The target is the actin-like ATPase involved in cell morphogenesis from Aquamicrobium lusatiense.

Target sequence: MMGSIVLFPPARNLRRVRAVAIEALDLDGHRSSRFIRQACRTLFLELTVAFGLPPRIARIEVQAFQDAVQAEMIRQTYCIHETGGSA

Starting antibody Fv, numbered sequentially along each chain: VH: EVQLQQSGAELVKPGASVKLSCTASGFTITDYLIHWVKQRPEQGLEWIGRINAIDGSTRYDPKFQGKATITADTSSNSAYLQVSSLTSEDTAVYYCARFSHRYNAMDYWGQGTSVTVSS VL: DIQMTQTTSSLSASLGDRVTISCRASQDISNYLNWYQQKPDGTVKLLIYYASNLYSGVPSRFSGSGSGTDYSLTISNLEQEDVATYFCQQKKSSLRTFGGGTKLEIK

Backbone model:
């Protein structure tokens, strides 16, 4: 798979983004930040070691993933369509 | 409307295992953590643990580690609690509940499942 | 591990009374404190979240207060439907713990 990979952007992997977001929300702030950082390190190694991406490109993809996780955490907390719409 | 429908009452023998179900309607269990809570007769509520249905990851209160196993099945929109090596201490009502990050609280609870362990 | 203590296990009051139920945490929980009502039939409902916010559909005679380690649930103008056991619960840590509960009866 290394020689001709079409990478699906990790930030668009909603299953992975949501799993990380839900876990991060369940942790306190310090442990939440550490968990997200660990998830990002795991993704970076996957992209560089398994998929052979250059480190500079892998960092761009990991940053986009982290941004997607943060956006999902906001959606889980504040968007009315995910809960019965109560104040 | 949001509901959690739990399986029916269980009468089981010591040493056996029981598997309880909790089926969600009005929401998808991959969007919320599902929690399990135990209540022995005339006692308070005890948190057992919870599951992230997306990846199956769990957390347990240490006193239930090895005793309780929480699983989920996204295709049936259900979570499960298995309690093993049953003793009289396991006679209780078991609740499932949805955890909402908007409220940081369990905003919807199932009706409870009574488990009776008789010698 | 955060322990939650409700020192009053049961209390009795009259219709129309104002009652206060106390809950103490073993360490600061920064208002990550919820109150639940369990009716005699076993039905459990959320009343108060984040120490003082009233959940949707809960009558305004219920209120929550407190900070740090000390929290209270107050029920004003007590009604027959308020016969229940009331539990506090902390969400400061990922290991949730409940108070022992306070059973409210009406004379």
């Amino acid at each position: 798979m290394m020689g001709s990979i079409v990478l699906f952007p990790p930030a668009r992997n909603l299953r992975r983004v949501r799993a990380v977001a839900i876990e991060a929300l369940d942790l306190d702030g310090h442990r939440s930040s550490r968990f997200i950082r660990q998830a990002c390190r795991t993704l970076f190694l996957e992209l560089t070691v398994a998929f052979g991406l250059p480190p500079r490109i892998a960092r761009i993809e990991v940053q986009a993933f982290q941004d997607a996780v943060q956006a999902e955490m906001i959606r889980q907390t504040y968007c009315i369509h995910e809960t019965g719409g109560s104040a | 409307e949001v509901q959690l429908q739990q399986s029916g009452a269980e009468l089981v023998k010591p040493g056996a295992s029981v598997k309880l179900s909790c089926t969600a309607s009005g929401f998808t269990i991959t969007d919320y953590l599902i929690h399990w809570v135990k209540q022995r007769p005339e006692q308070g509520l005890e948190w057992i643990g919870r599951i992230n249905a997306i990846d199956g990851s769990t957390r347990y209160d240490p006193k239930f580690q090895g005793k309780a196993t929480i699983t989920a099945d996204t295709s049936s929109n259900s979570a499960y609690l298995q309690v093993s090596s049953l003793t009289s201490e396991d006679t209780a009502v078991y609740y499932c509940a949805r955890f909402s990050h908007r409220y940081n609280a369990m905003d919807y609870w199932g009706q409870g499942t009574s488990v009776t362990v008789s010698s | 591990d955060i322990q939650m203590t409700q020192t009053t296990s049961s209390l009795s009051a009259s219709l129309g009374d104002r009652v206060t139920i106390s809950c103490r945490a073993s360490q600061d929980i920064s208002n990550y404190l919820n109150w639940y009502q369990q009716k005699p039939d076993g039905t459990v409902k959320l009343l108060i979240y984040y120490a003082s916010n009233l959940y949707s559909g809960v009558p305004s005679r219920f209120s929550g207060s407190g900070s740090g380690t000390d929290y209270s649930l107050t029920i004003s103008n007590l009604e027959q439907e308020d016969v229940a056991t009331y539990f506090c619960q902390q969400k400061k840590s990922s290991l949730r713990t409940f108070g022992g509960g306070t059973k409210l009866e009406i004379k």

All structures here, and all verdicts on whether binding rises, falls or holds steady, are computed rather than measured.

Q: Trial 1 makes heavy-chain Y103M in CDR-H3. What happens?

A: The variant ranks about the same, so the starting design remains the running best. The pose shifts, but neither tyrosine nor methionine keeps a lasting contact with the target, which may explain the tie.

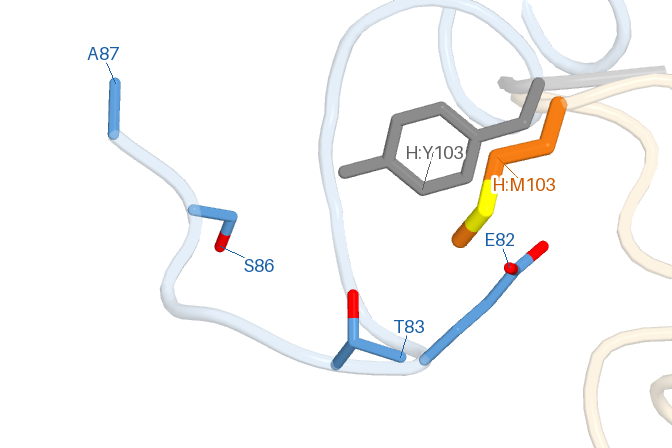
Heavy-chain Y103M near target E82, T83 and S86, with the old side chain gray, the new one orange and target residues blue. Only one of the repeated predictions is pictured each time, with dashes for its possible hydrogen bonds; some don't hold up in repeat predictions, and the text doesn't count them.

Q: Trial 2 pairs heavy-chain I54F in CDR-H2 with light-chain R96Y in CDR-L3. How do they fare?

A: They are predicted to boost binding, and both are kept. Isoleucine lies against target R15, R18 and A19; phenylalanine covers R15, R16 and A19, where a flat ring plausibly suits the long arginine side chains. Light-chain position 96 trades a salt bridge with target D26 for a hydrogen bond. As the pose shifts, light-chain K91 gains a salt bridge to D26, heavy-chain N52 hydrogen-bonds to target E23, and heavy-chain D31 settles against target R18. Neither mutation can be credited alone.

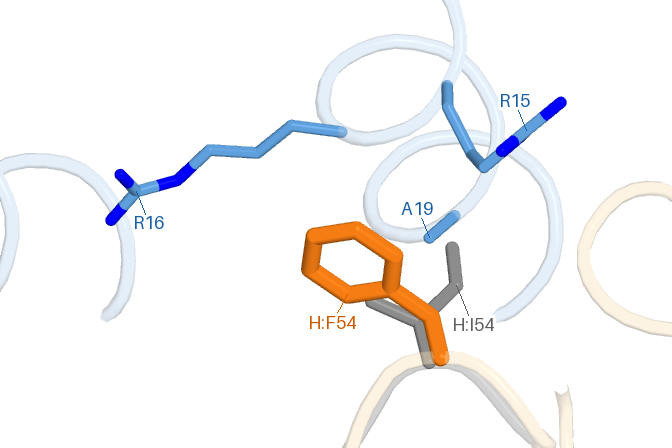
Heavy-chain I54F beside target R15, R16 and A19, with the old binder overlaid on the new pose.

Q: What follows from trial 3, heavy-chain Y32W in CDR-H1 and R102L in CDR-H3?

A: The pair ranks far worse and is discarded. In the running best, Y32 grazes target I22, and R102 shares a backbone-to-backbone hydrogen bond with target Q76. The variant cannot be placed reliably, so the cause is unresolved.

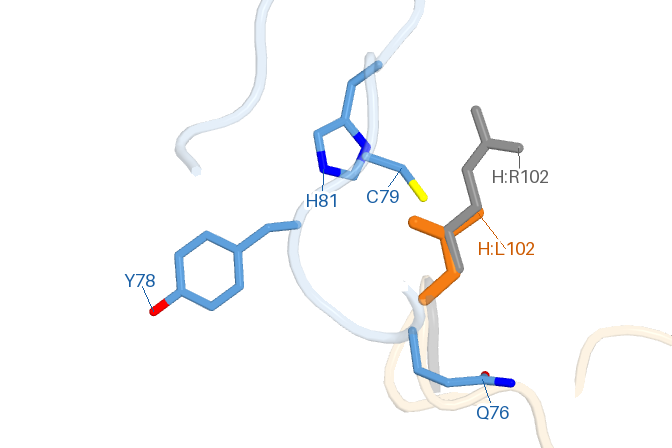
Heavy-chain R102L near target Q76, Y78 and C79.

Q: Trial 4 combines heavy-chain F54Y with light-chain K91R in CDR-L3. What is the effect?

A: Predicted binding holds steady, and neither is kept. Tyrosine covers the same target residues as phenylalanine. Arginine retains the salt bridge to target D26 and adds a hydrogen bond to the L25 backbone. Possibly offsetting this, heavy-chain H101 loses its packing against D26, while heavy-chain R59 and R102 approach the like charges of target R31 and R75.

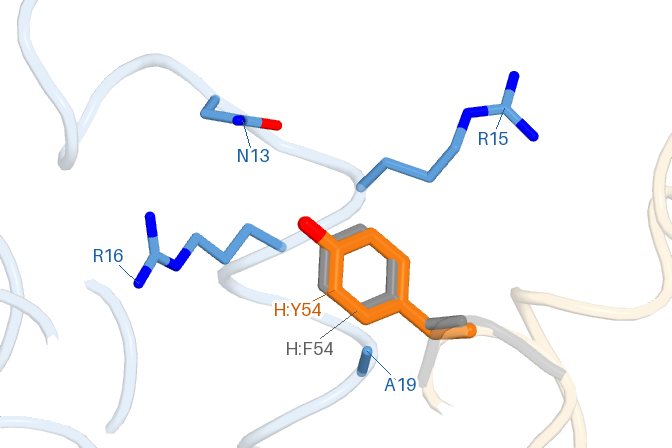
Heavy-chain F54Y beside target R15, R16 and A19.

Q: How does heavy-chain D31Q, in CDR-H1, do in trial 5?

A: It is expected to enhance affinity and joins the running best. Aspartate forms a salt bridge with target R18; glutamine still rests against R18 but hydrogen-bonds to it through its own backbone. Heavy-chain H101 also loses contact with target D26. These changes do not clearly explain the gain, though they suggest the salt bridge is dispensable.

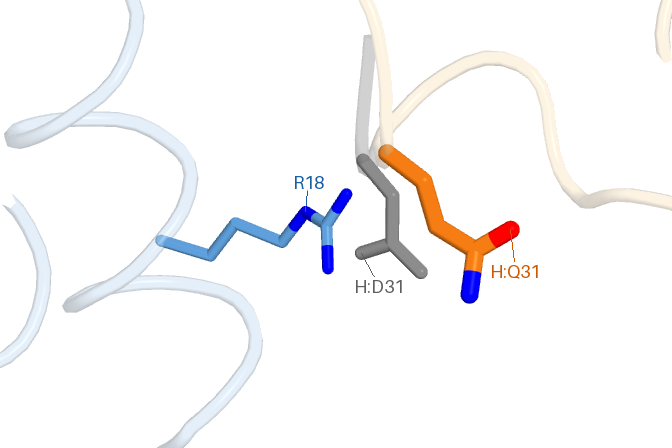
Heavy-chain D31Q beside target R18.

Q: Trial 6 makes heavy-chain H101F in CDR-H3. Where does it rank?

A: Far worse, so histidine stays. H101 hydrogen-bonds to the backbone of target I22 and fits against I22, L25 and Q76. Phenylalanine touches I22, L25 and D26, but its ring cannot make that bond, a likely cost. The pose moves: heavy-chain R59 gains a salt bridge to target E23, but heavy-chain Q31 loses its bond to target R18, and light-chain Y50 leaves target I80.

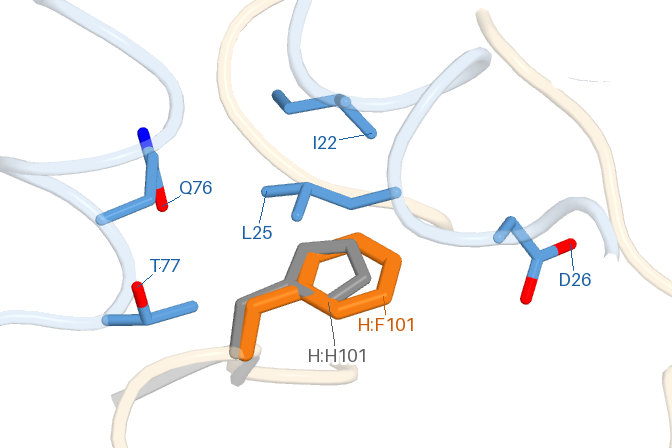
Heavy-chain H101F among target I22, L25, D26 and Q76.

Q: What does heavy-chain Y32K do in trial 7?

A: It is predicted to diminish binding sharply and is dropped. Tyrosine only brushes target R18 and I22, yet the lysine variant has no trustworthy pose. Perhaps the ring supports its loop, or a positive charge is unwelcome near R18.

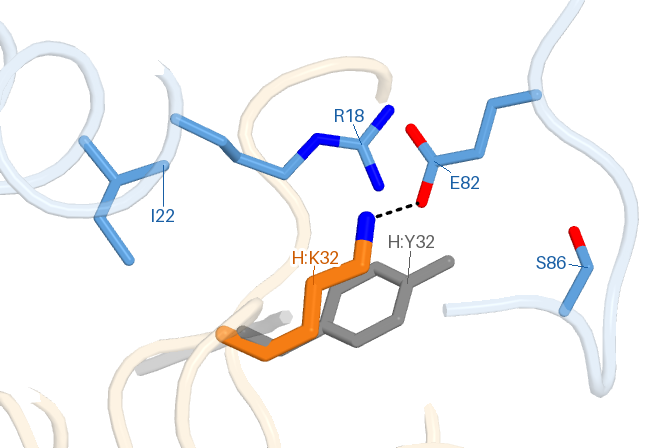
Heavy-chain Y32K near target R18 and I22.

Q: Trial 8 joins heavy-chain R59H in CDR-H2 to light-chain N53Q in CDR-L2. What results?

A: The ranking is essentially unchanged, and the running best stands. R59 has a salt bridge to target D26 and leans on L27, whereas histidine merely skims E23 and L27. Light-chain position 53 moves its contact from target G85 to T83. This salt bridge also seems expendable, unless the glutamine compensates.

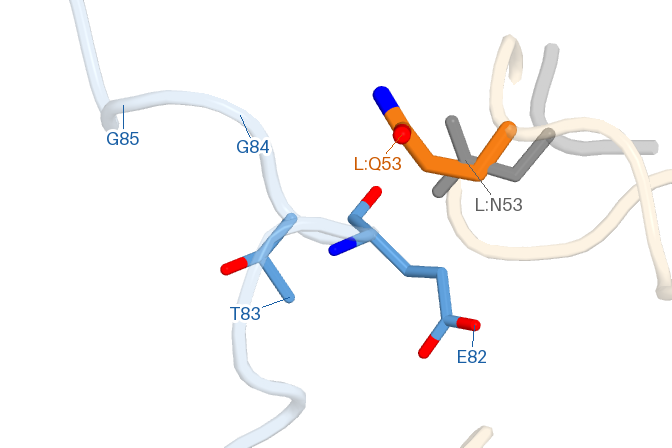
Light-chain N53Q near target T83 and G85.

Q: How does trial 9, light-chain S94N in CDR-L3, turn out?

A: It is expected to reduce affinity, so serine remains. Serine lightly touches target D26, D28 and R31. Asparagine adds a hydrogen bond to the D28 backbone, and heavy-chain H101 regains contact with D26. These added contacts leave the decline unexplained.

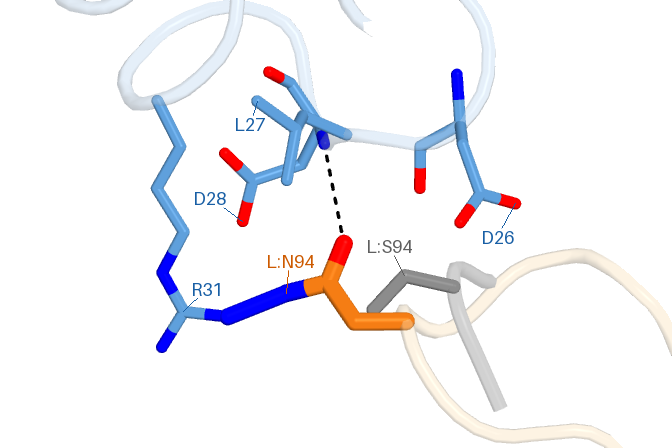
Light-chain S94N near target D26, D28 and R31.

Q: Trial 10 makes heavy-chain L33Q in CDR-H1 together with F54W. What happens?

A: Predicted binding diminishes greatly, and both are rejected. L33 sits against target I22 and D26, and F54 against R15, R16 and A19; the variant has no dependable pose. Glutamine may spoil a nonpolar contact, or tryptophan may be too bulky, but the trial cannot separate them.

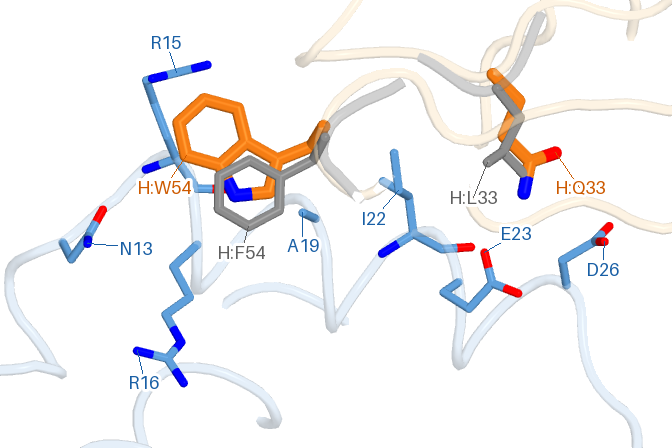
Heavy-chain F54W and L33Q near target R15, A19, I22 and D26, with the variant overlaid on the earlier pose.

Q: What comes of heavy-chain N52H and R59H, both in CDR-H2, in trial 11?

A: They rank far worse and are not kept. N52 hydrogen-bonds to target E23 and the A19 backbone, while R59 meets D26 and L27; the new contacts are uncertain. Since R59H is tolerated in trial 8, N52H is the likelier cause, though it is not tested alone.

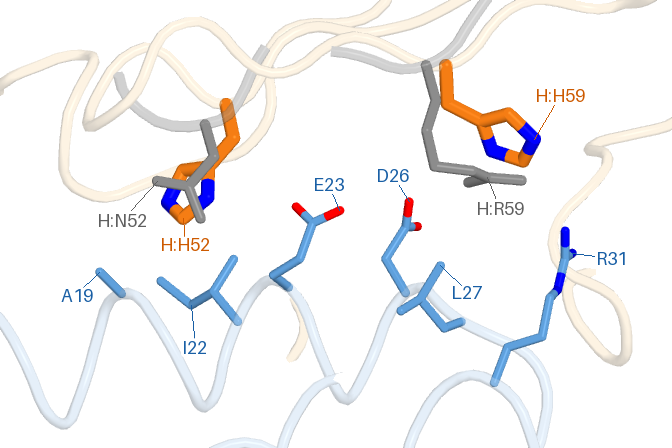
Heavy-chain N52H and R59H near target A19, E23, D26 and L27.

Q: Trial 12 makes heavy-chain H101V. How does it compare?

A: A large reduction in affinity is expected, so H101 stays. No reliable pose emerges. Valine, like phenylalanine, lacks a side-chain group to bond with the backbone of target I22, suggesting that hydrophobicity cannot replace histidine's polarity and shape.

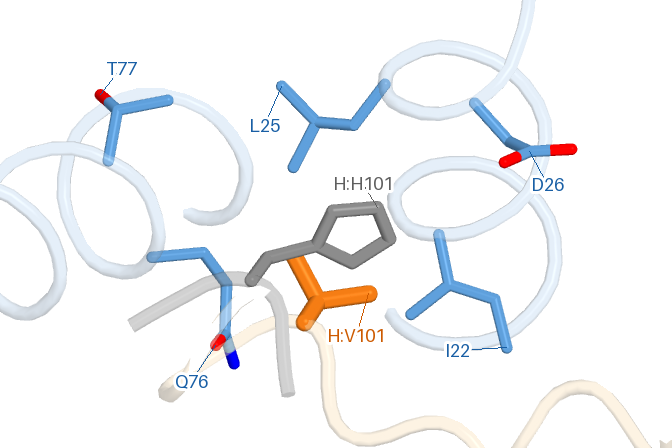
Heavy-chain H101V among target I22, L25 and Q76.

Q: What about heavy-chain N52S in trial 13?

A: It ranks far worse and is discarded. The model finds no convincing placement. Serine can form hydrogen bonds, but may be too short to link target A19 and E23 as asparagine does.

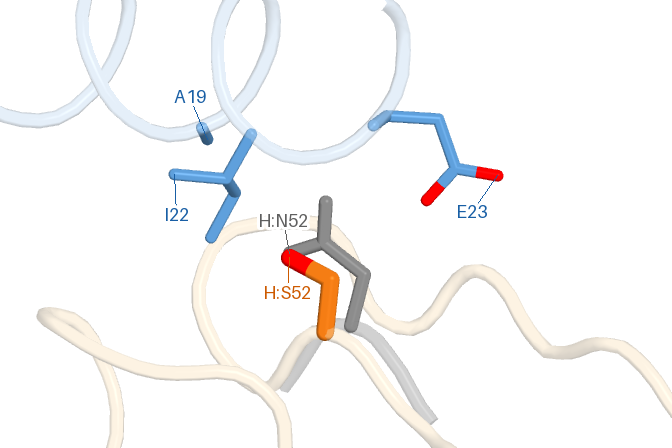
Heavy-chain N52S near target A19, I22 and E23, with the variant overlaid on the earlier pose.

Q: Trial 14 combines heavy-chain R102E with light-chain N53T. What is the result?

A: The pair is predicted to diminish binding and is dropped. Glutamate preserves the backbone bond to target Q76 but loses arginine's contact with C79. Threonine gives up target G85 and only grazes T83. Heavy-chain R59 nears the like-charged target R31, while heavy-chain H101 regains target D26. Lost packing may be responsible, from either mutation or both.

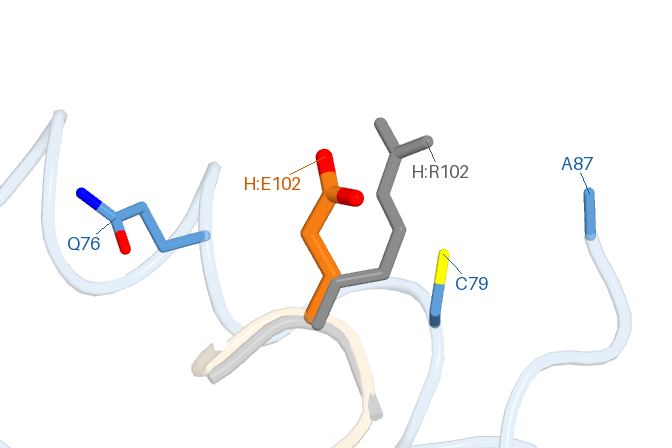
Heavy-chain R102E near target Q76 and C79.

Q: How does heavy-chain D55F, in CDR-H2, fare in trial 15?

A: It is expected to enhance affinity greatly and is kept. Aspartate has no persistent target contact, whereas phenylalanine nestles against target A19, V20 and F35. Covering this nonpolar patch probably drives the gain, perhaps helped by a new hydrogen bond from heavy-chain S57 to target E23.

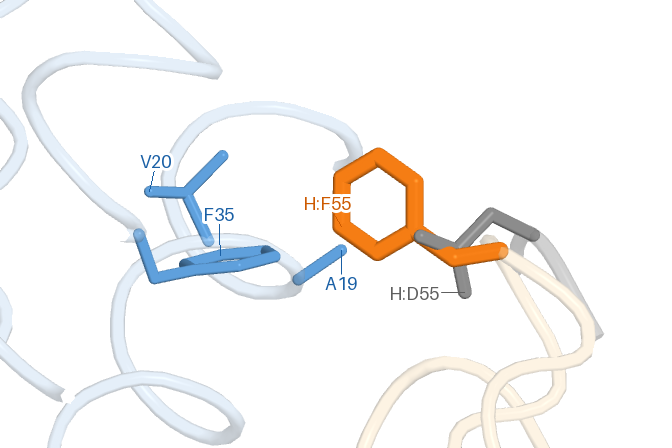
Heavy-chain D55F beside target A19, V20 and F35.

The overall best carries heavy-chain D31Q, I54F and D55F with light-chain R96Y. It ranks far better than the start, and its interface is predicted with confidence.

Final sequence: VH: EVQLQQSGAELVKPGASVKLSCTASGFTITQYLIHWVKQRPEQGLEWIGRINAFFGSTRYDPKFQGKATITADTSSNSAYLQVSSLTSEDTAVYYCARFSHRYNAMDYWGQGTSVTVSS VL: DIQMTQTTSSLSASLGDRVTISCRASQDISNYLNWYQQKPDGTVKLLIYYASNLYSGVPSRFSGSGSGTDYSLTISNLEQEDVATYFCQQKKSSLYTFGGGTKLEIK

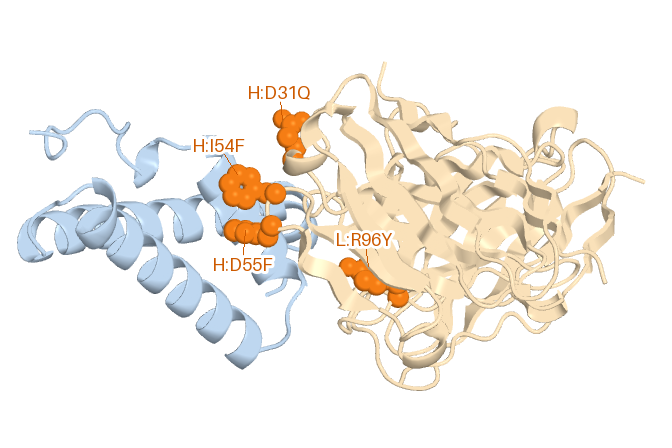
The final complex, with the target pale blue, the binder pale orange and side chains that differ from the start as orange spheres.

The predictions favor a binder that grips the target helix from R15 to D26. Aromatic rings suit heavy-chain positions 54 and 55: phenylalanine or tyrosine against target R15, R16 and A19, and phenylalanine on A19, V20 and F35. Target E23 and D26 take positive or hydrogen-bonding partners, supplied by heavy-chain R50, N52, S57 and R59 and light-chain Y96. Heavy-chain L33 and H101 cover target I22, and neutral heavy-chain Q31 suits target R18. Heavy-chain residues 102 to 104 and light-chain Y49 and Y50 add packing around target C79 and I80.

The predictions disfavor hydrophobic replacements for heavy-chain H101, a shorter side chain at heavy-chain N52, lysine at heavy-chain Y32 and asparagine at light-chain S94. They reward covering bare nonpolar surface more clearly than simply adding a hydrogen bond or preserving every salt bridge.